# Antibody edits at a helix end and its neighboring loop

Where a helix gives way to a loop, backbone groups lie exposed, and a binder that displaces their water must replace the lost hydrogen bonds. This site, on a bacterial cyclic-phosphate processing Receiver domain-containing protein, posed that problem amid charged and nonpolar side chains.

Target sequence: MKVYLDDERPTPDGWVSARWPEDVISLLKSGRVTHISLDHDLGDDKHGTGYDVLKWIEREVATASFDPPEISIHTSNVSARQKMQLAVSSIKRFTGK

Starting antibody Fv: VH: QVQLQESGPGLVKPSETLSLTCTVSGFSISSYSSHWVRQAPGKGLEWLGVIHYSGNAIYNTPFTSRLTISVDTSKNQFSLKLSSVTAADTAVYYCARLSSEDDSHWGQGTLVTVSS VL: EIVLTQSPDFQSVTPKEKVTITCRASQSVKSYLHWYQQKPDQSPKLLIKHASTLVSGIPSRFSGSGSGTDFTLTINSLEAEDAATYYCQQLYDVRTTFGQGTKLEIK

Here is the predicted structure of the unmutated complex.
């Protein structure tokens, strides 16, 4: 399954829509997710951002043997994109992916 | 049922390498990442690092030049080597399964003294 | 690095009193804050996971609360056996950190 996290953009064909970080995390826990694509800004930073999904993945690979999906970032937020790309690189280095 | 047990020499000379092994039973180290934590006498807990079962590790920043953590999944063991030790490295060393979601499990700890 | 600051460092307490220990994080750890008890010559023992979830087998007099940066461990009727050092730990970041500890002694 491929999961697309966004609050405004239409979900691409063949992808499952997710609204908040906890929706993506719930699907990741199923073990059936092969790809995720993350926006950062979801309309309420107190509720969460796409960065929260990456922090969750980092914790799960560092505390359990979580097998991370392929991770893409589709945010237009330049500073968030840089921060999120560093997290993706860290996940790949730690897991050997 | 879940058990972690530290083993290795309790006395190490300054400038030498401290070497410890953690033997795990009751779960597979392929299912969890494995941690090392230490505690100097009368002091608090200090995280040293974590190893993924693929052999990749993340180290606490002060230790990146001296610390190596390794894993042997076939023996259900992981190990710590700390080079160039000084008296400041005298501590109880714990191996642990730490988790943000599940319960944590700790070994009993082993005191390693760095002394001439 | 996420710094955890506990308060107080030390407290001498009377049995059956309510004890409160605080832990403040230098940045939000959301609810990824755990509490440990450590008695002399023993390994740390997990009491509370994920800010407020009591670990199975831990007496119900222990409770945890808080989120974000401010967290509290409460002992609601201190027993003599609760004399120990207590640590908070964040696992929000992969580079986990511990508070400096709070030592409780019995008067």
């Amino acid at each position: 399954m491929k999961v697309y996290l966004d609050d405004e953009r239409p979900t691409p064909d063949g992808w499952v829509s997710a609204r908040w970080p906890e929706d993506v995390i719930s699907l990741l826990k199923s073990g059936r997710v092969t790809h995720i694509s993350l926006d950062h800004d979801l309309g309420d930073d107190k509720h969460g951002t796409g960065y929260d999904v990456l922090k969750w993945i980092e914790r799960e690979v560092a505390t359990a043997s979580f097998d991370p999906p392929e991770i893409s970032i589709h945010t237009s937020n330049v500073s968030a994109r840089q921060k999120m790309q560093l997290a993706v690189s860290s996940i790949k280095r730690f897991t050997g992916k | 049922q879940v058990q972690l047990q530290e083993s290795g020499p309790g006395l190490v000379k300054p400038s030498e390498t401290l070497s410890l092994t953690c033997t795990v039973s009751g779960f597979s180290i392929s299912s969890y990442s494995s941690h090392w934590v230490r505690q100097a006498p009368g002091k608090g807990l200090e995280w040293l690092g974590v190893i993924h079962y693929s052999g990749n590790a993340i180290y606490n920043t002060p230790f990146t030049s001296r610390l190596t953590i390794s894993v042997d999944t076939s023996k259900n063991q992981f190990s710590l080597k700390l080079s160039s030790v000084t008296a400041a490295d005298t501590a109880v060393y714990y191996c642990a399964r730490l988790s943000s979601e599940d319960d944590s499990h700790w070994g009993q700890g082993t005191l390693v003294t760095v002394s001439s | 690095e996420i710094v955890l600051t506990q308060s107080p460092d030390f407290q001498s307490v009377t049995p059956k009193e309510k004890v409160t220990i605080t832990c403040r994080a230098s940045q939000s750890v959301k609810s990824y804050l755990h509490w440990y008890q450590q008695k002399p010559d023993q390994s740390p023992k997990l009491l509370i996971k994920h800010a407020s979830t009591l670990v199975s087998g831990i007496p119900s007099r222990f409770s945890g609360s808080g989120s974000g940066t401010d967290f509290t461990l409460t002992i609601n009727s201190l027993e003599a056996e609760d004399a120990a050092t207590y640590y908070c730990q964040q696992l929000y970041d992969v580079r986990t950190t511990f508070g400096q500890g709070t030592k409780l002694e019995i008067k």

All structures and binding outcomes here were computed rather than measured. Each mutant was made from, and compared with, the best design so far, called the reference. HC and LC mark antibody heavy- and light-chain residues, and unmarked residues belong to the target. Numbering is sequential along each chain.

## HC S to K at position 30 and S to R at position 54

HC S30 in CDR-H1 grazed S65, and HC S54 in CDR-H2 grazed F94 and T95. With lysine and arginine in their respective places, predicted binding was stronger, and this mutant became the reference. HC R54 hydrogen-bonded to the T95 backbone, HC K30 stayed peripheral, and HC Y32 lost its backbone bond to S65. This comparison could not separate the edits.

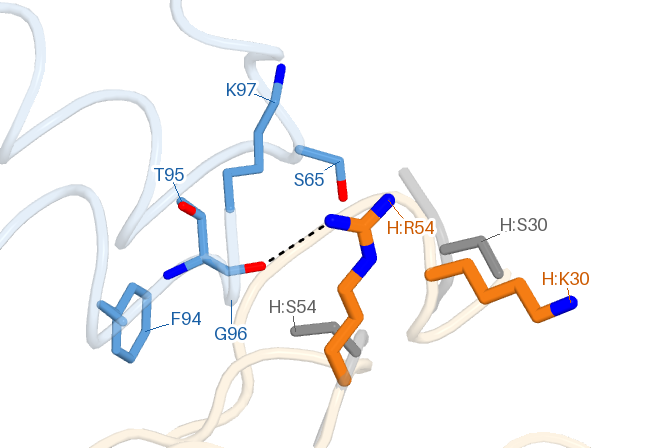
HC S to K at position 30 and S to R at position 54, with old side chains gray, new ones orange, and target residues including S65, F94 and T95 blue. Dashes in these pictures mark polar contacts in a single prediction; the description keeps to bonds found in a majority of the models.

## HC Y to S at position 53

HC Y53 rested against S65 in the target loop. Predicted affinity rose with serine, and the edit was kept. HC S53 hydrogen-bonded to S65 through both backbone and side chain, HC Y32 regained its bond, and HC H52 settled against V61 and S65, although HC N56 left R93. The smaller residue probably let the loops approach more closely.

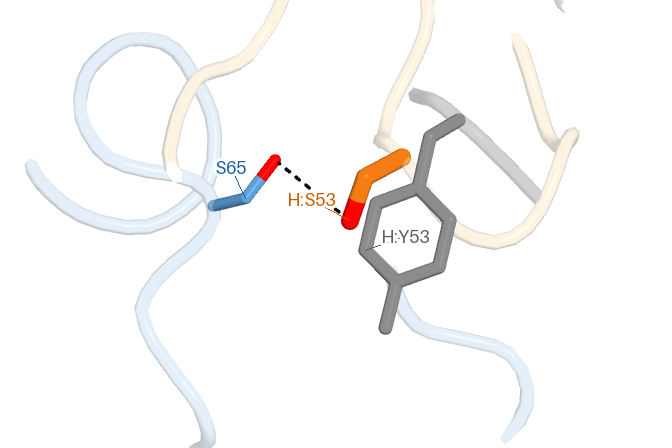
HC Y to S at position 53, with target S65.

## HC K to S at position 30

HC K30, which only brushed S65, was returned to serine. Computed binding went down sharply, so lysine stayed. Serine made the same marginal contact, leaving the preference for lysine unexplained.

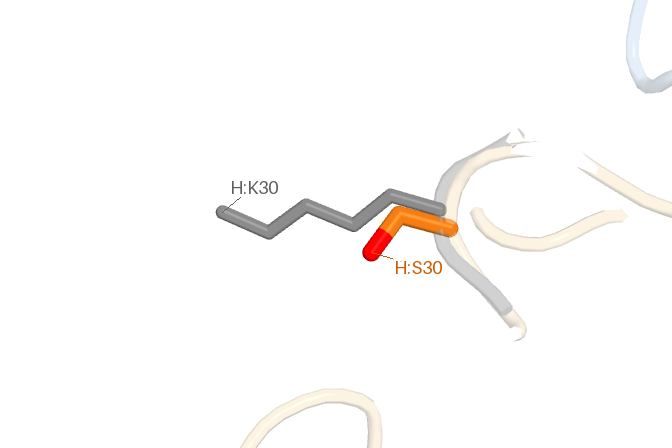
HC K to S at position 30, with no target residue close enough to draw.

## LC R to P at position 95

LC R95 in CDR-L3 had no lasting target contact. Proline was predicted to boost binding and was carried forward. It also lacked a steady partner, but HC S33 and HC H52 gained hydrogen bonds to the S65 backbone, while LC V94 withdrew from E58 and A62. Proline restricts backbone rotation and may have adjusted how the antibody sat.

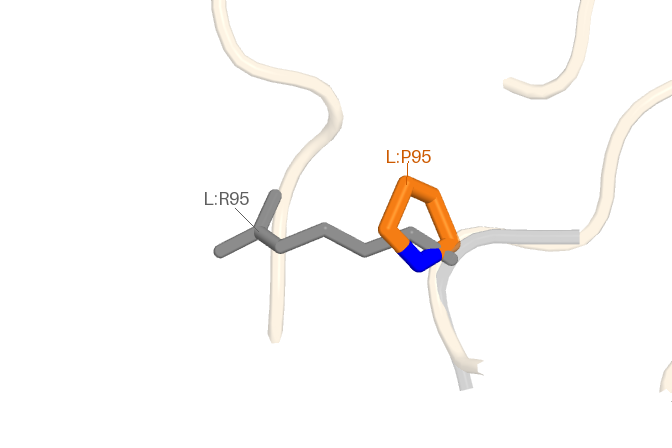
LC R to P at position 95, with no target residue near enough to show.

## LC D to E at position 93

LC D93 formed a salt bridge with K55 but lay near the similarly charged E58. With glutamate, computed binding went up, giving a new reference. The longer side chain kept the bridge and apparently escaped the repulsion.

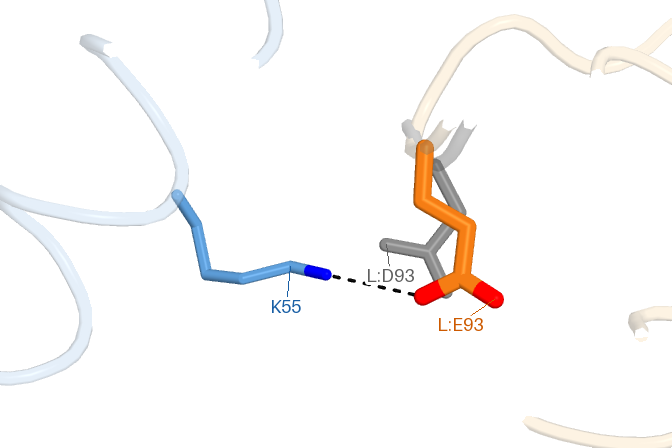
LC D to E at position 93, with target K55.

## HC S to M at position 33

HC S33 nestled against A62 and T63 at the helix end, hydrogen-bonding with V61, T63 and S65. Predicted binding was far weaker with methionine, and the reference stood. HC M33 lay against A62, S65 and F94 without those bonds. The antibody shifted, and HC Y32 and HC H35 lost their bonds too, suggesting that this spot needed a small polar residue.

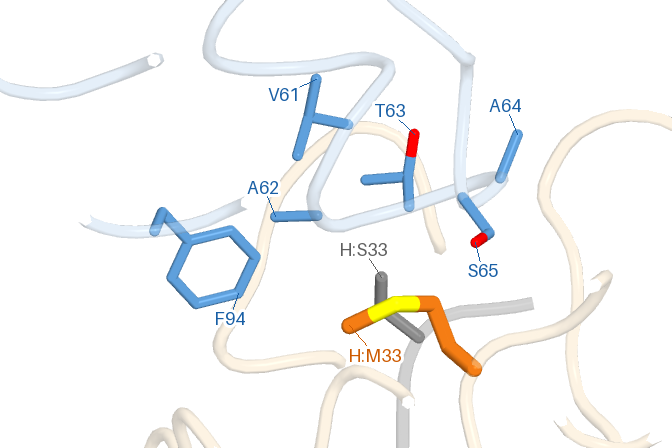
HC S to M at position 33, with target V61 through S65 and F94.

## HC H to S at position 52

HC H52 contacted V61, S65, F94 and T95 and hydrogen-bonded to the S65 and F66 backbone. Predicted affinity fell steeply with serine, so histidine was retained. The mutant could not be placed reliably on the target. Serine was probably too short to span the helices and loop as the ring had.

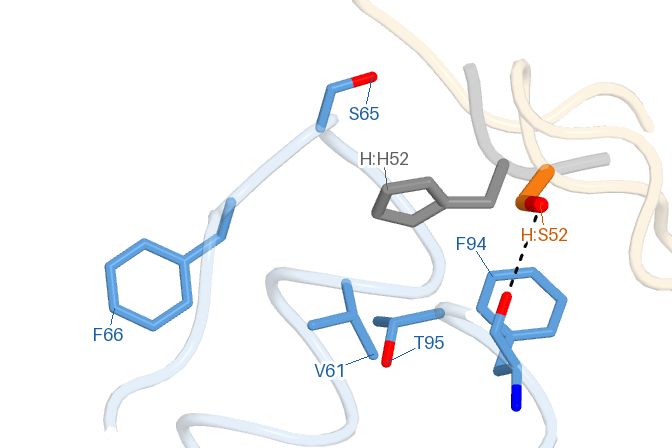
HC H to S at position 52, with target V61, S65, F66, F94 and T95.

## HC S to N at position 33 and R to S at position 54

HC S33 held the helix end, while HC R54 paired with D67 and bonded to the T95 backbone near K97. Together, asparagine and serine were predicted to diminish binding greatly, and neither was kept. HC N33 bonded to V61, A62 and S65, but HC Y32 and HC H35 lost their bonds. HC S54 reached the F94 backbone and made no salt bridge. Either edit could have been responsible.

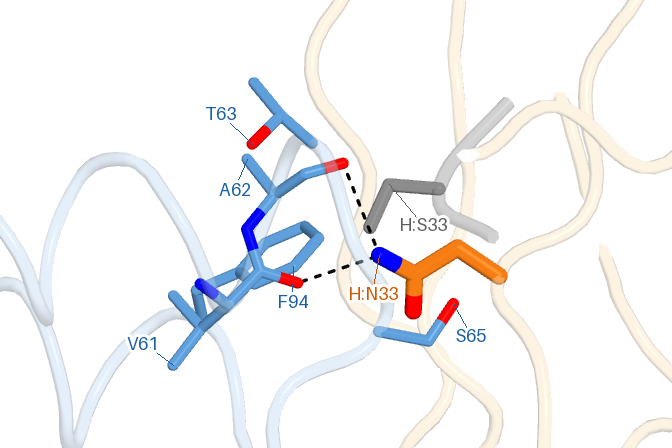
HC S to N at position 33, with target V61, A62, T63, S65 and F94.

## HC N to I at position 56 and S to G at position 99

HC N56 leaned on F94, and HC S99 in CDR-H3 skimmed T63. With isoleucine and glycine, computed binding went far down, and both were dropped. No dependable bound arrangement emerged. Lost polarity or a looser loop might have contributed, but neither edit was tested alone.

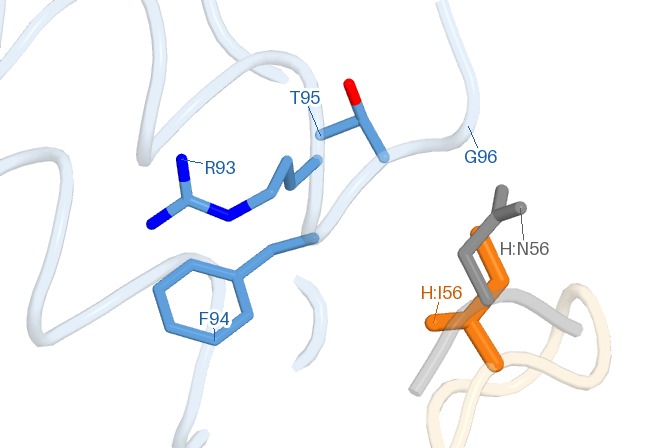
HC N to I at position 56, with target R93 through G96.

## LC Y to A at position 32

LC Y32 in CDR-L1 lay against R59 and hydrogen-bonded to it. Alanine made predicted binding much weaker and was discarded. It had no stable target contact, and HC S33 and HC H52 lost their bonds to the S65 backbone. The tyrosine may therefore have steadied the wider interface.

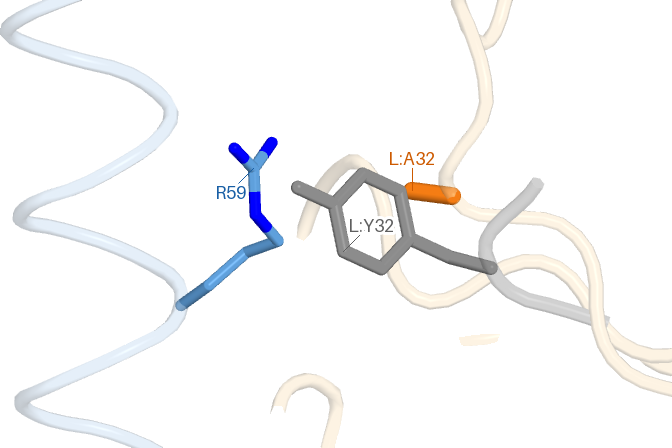
LC Y to A at position 32, with target R59.

## HC S to A at position 31

HC S31 made only glancing contact with A64 and S65. Predicted affinity was about the same with alanine, and the reference was unchanged. The contacts stayed faint, suggesting that the hydroxyl contributed little.

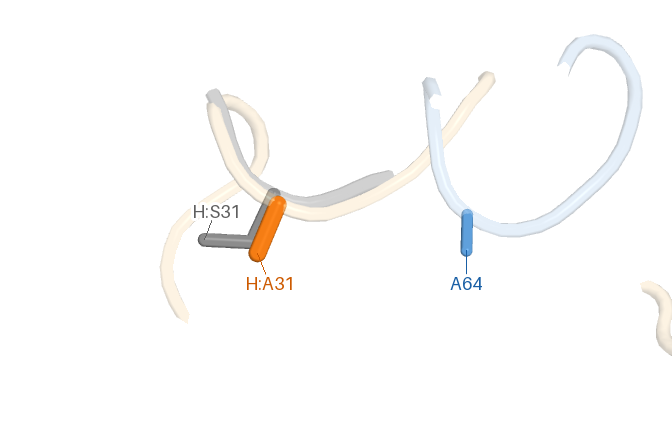
HC S to A at position 31, with target A64.

## LC L to Q at position 91

LC L91 pressed against T63. Predicted affinity fell markedly with glutamine, so leucine remained. LC Q91 scarcely reached R59 and T63. A polar amide was probably a poor substitute for hydrocarbon beside the threonine's methyl group.

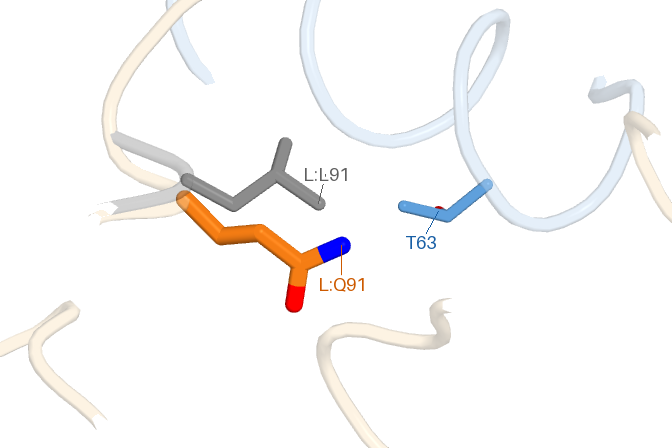
LC L to Q at position 91, with target T63.

## HC L to Y at position 98

HC L98 in CDR-H3 had minimal contact with T63. Tyrosine was predicted to diminish binding severely and was not adopted. The modelled complex was too uncertain to supply an explanation, though the larger ring may have crowded its surroundings.

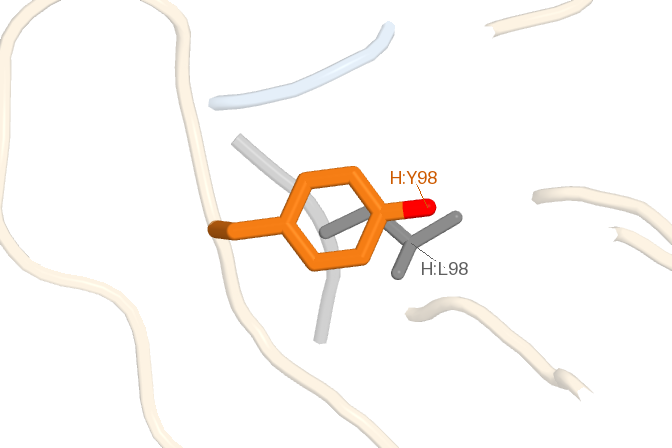
HC L to Y at position 98, with no target residue within drawing range.

## LC Y to E at position 32

Glutamate replaced LC Y32, the aromatic partner of R59. Computed binding went down, and tyrosine stayed. LC E32 still touched R59 but formed neither a hydrogen bond nor a salt bridge. That remaining contact may explain why the loss was milder than with alanine.

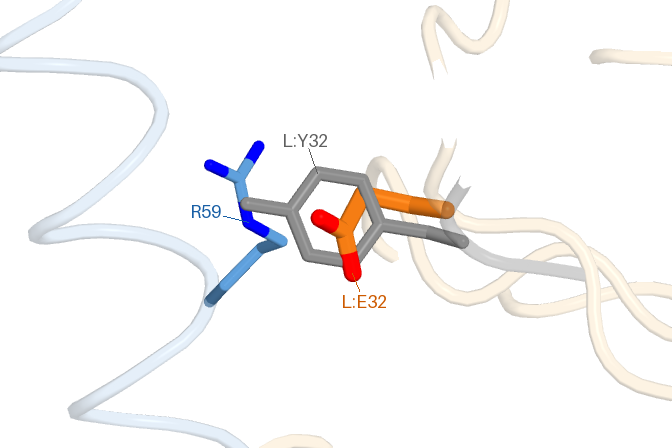
LC Y to E at position 32, with target R59.

## HC S to N at position 33

HC S33, bonded to V61, T63 and S65, now became asparagine with HC R54 intact. Predicted binding was much weaker, so serine was kept. HC N33 again bonded to V61, A62 and S65, while HC Y32 and HC H35 lost their bonds. As with methionine, extra bulk seemed to disturb the neighbors, even though this side chain was polar.

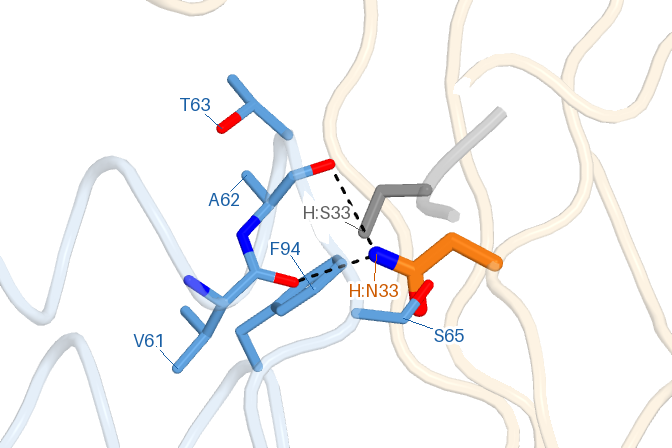
HC S to N at position 33, beside target V61, A62, T63, S65 and F94.

## HC I to Y at position 58

HC I58 sat against F94. With tyrosine, computed binding held roughly level, and the reference kept isoleucine. HC Y58 contacted S90, R93 and F94 and hydrogen-bonded to R93, but HC H52 left V61 and HC R54 lost its T95 bond. Gains and losses may have cancelled.

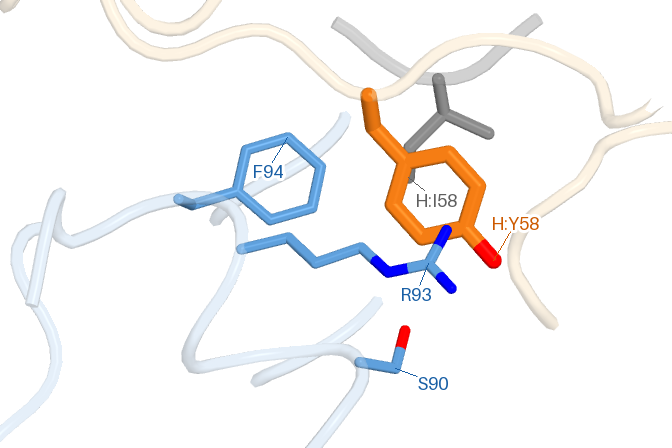
HC I to Y at position 58, with target S90, R93 and F94.

## The final design and what the target favored

The best design carried HC K30, HC S53, HC R54, LC E93 and LC P95. Its interface was confidently modelled, and its predicted binding was far stronger than that of the start.

Final sequence: VH: QVQLQESGPGLVKPSETLSLTCTVSGFSIKSYSSHWVRQAPGKGLEWLGVIHSRGNAIYNTPFTSRLTISVDTSKNQFSLKLSSVTAADTAVYYCARLSSEDDSHWGQGTLVTVSS VL: EIVLTQSPDFQSVTPKEKVTITCRASQSVKSYLHWYQQKPDQSPKLLIKHASTLVSGIPSRFSGSGSGTDFTLTINSLEAEDAATYYCQQLYEVPTTFGQGTKLEIK

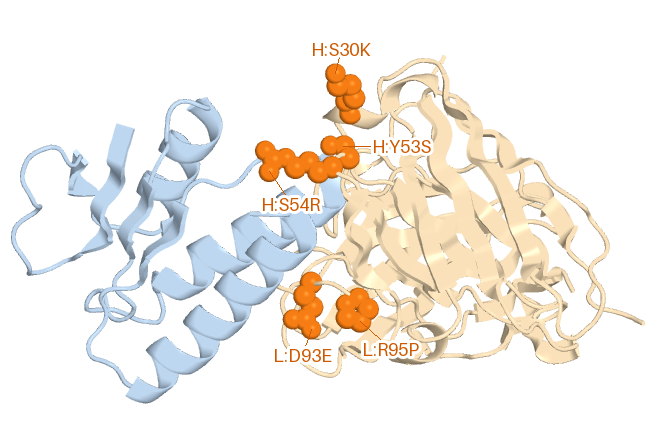
The final complex, with the target pale blue, the binder pale orange, and side chains differing from the start as orange spheres.

The predictions favored small hydrogen-bonding residues, HC S33 and HC S53, against the helix end and S65, with the HC H52 ring bridging toward F94. HC R54 offered a charge partner for D67, although its separate contribution was unresolved. Along the helix, the preferred partners were aromatic LC Y32 for R59, nonpolar LC L91 for T63, and the longer acid LC E93 for K55. HC K30, HC L98 and LC P95 were favored despite little direct contact, whereas HC positions 31 and 58 tolerated the edits tried.

The predictions argued against adding bulk at HC positions 33, 53 and 98, removing the rings of HC H52 or LC Y32, and putting a polar amide at LC position 91.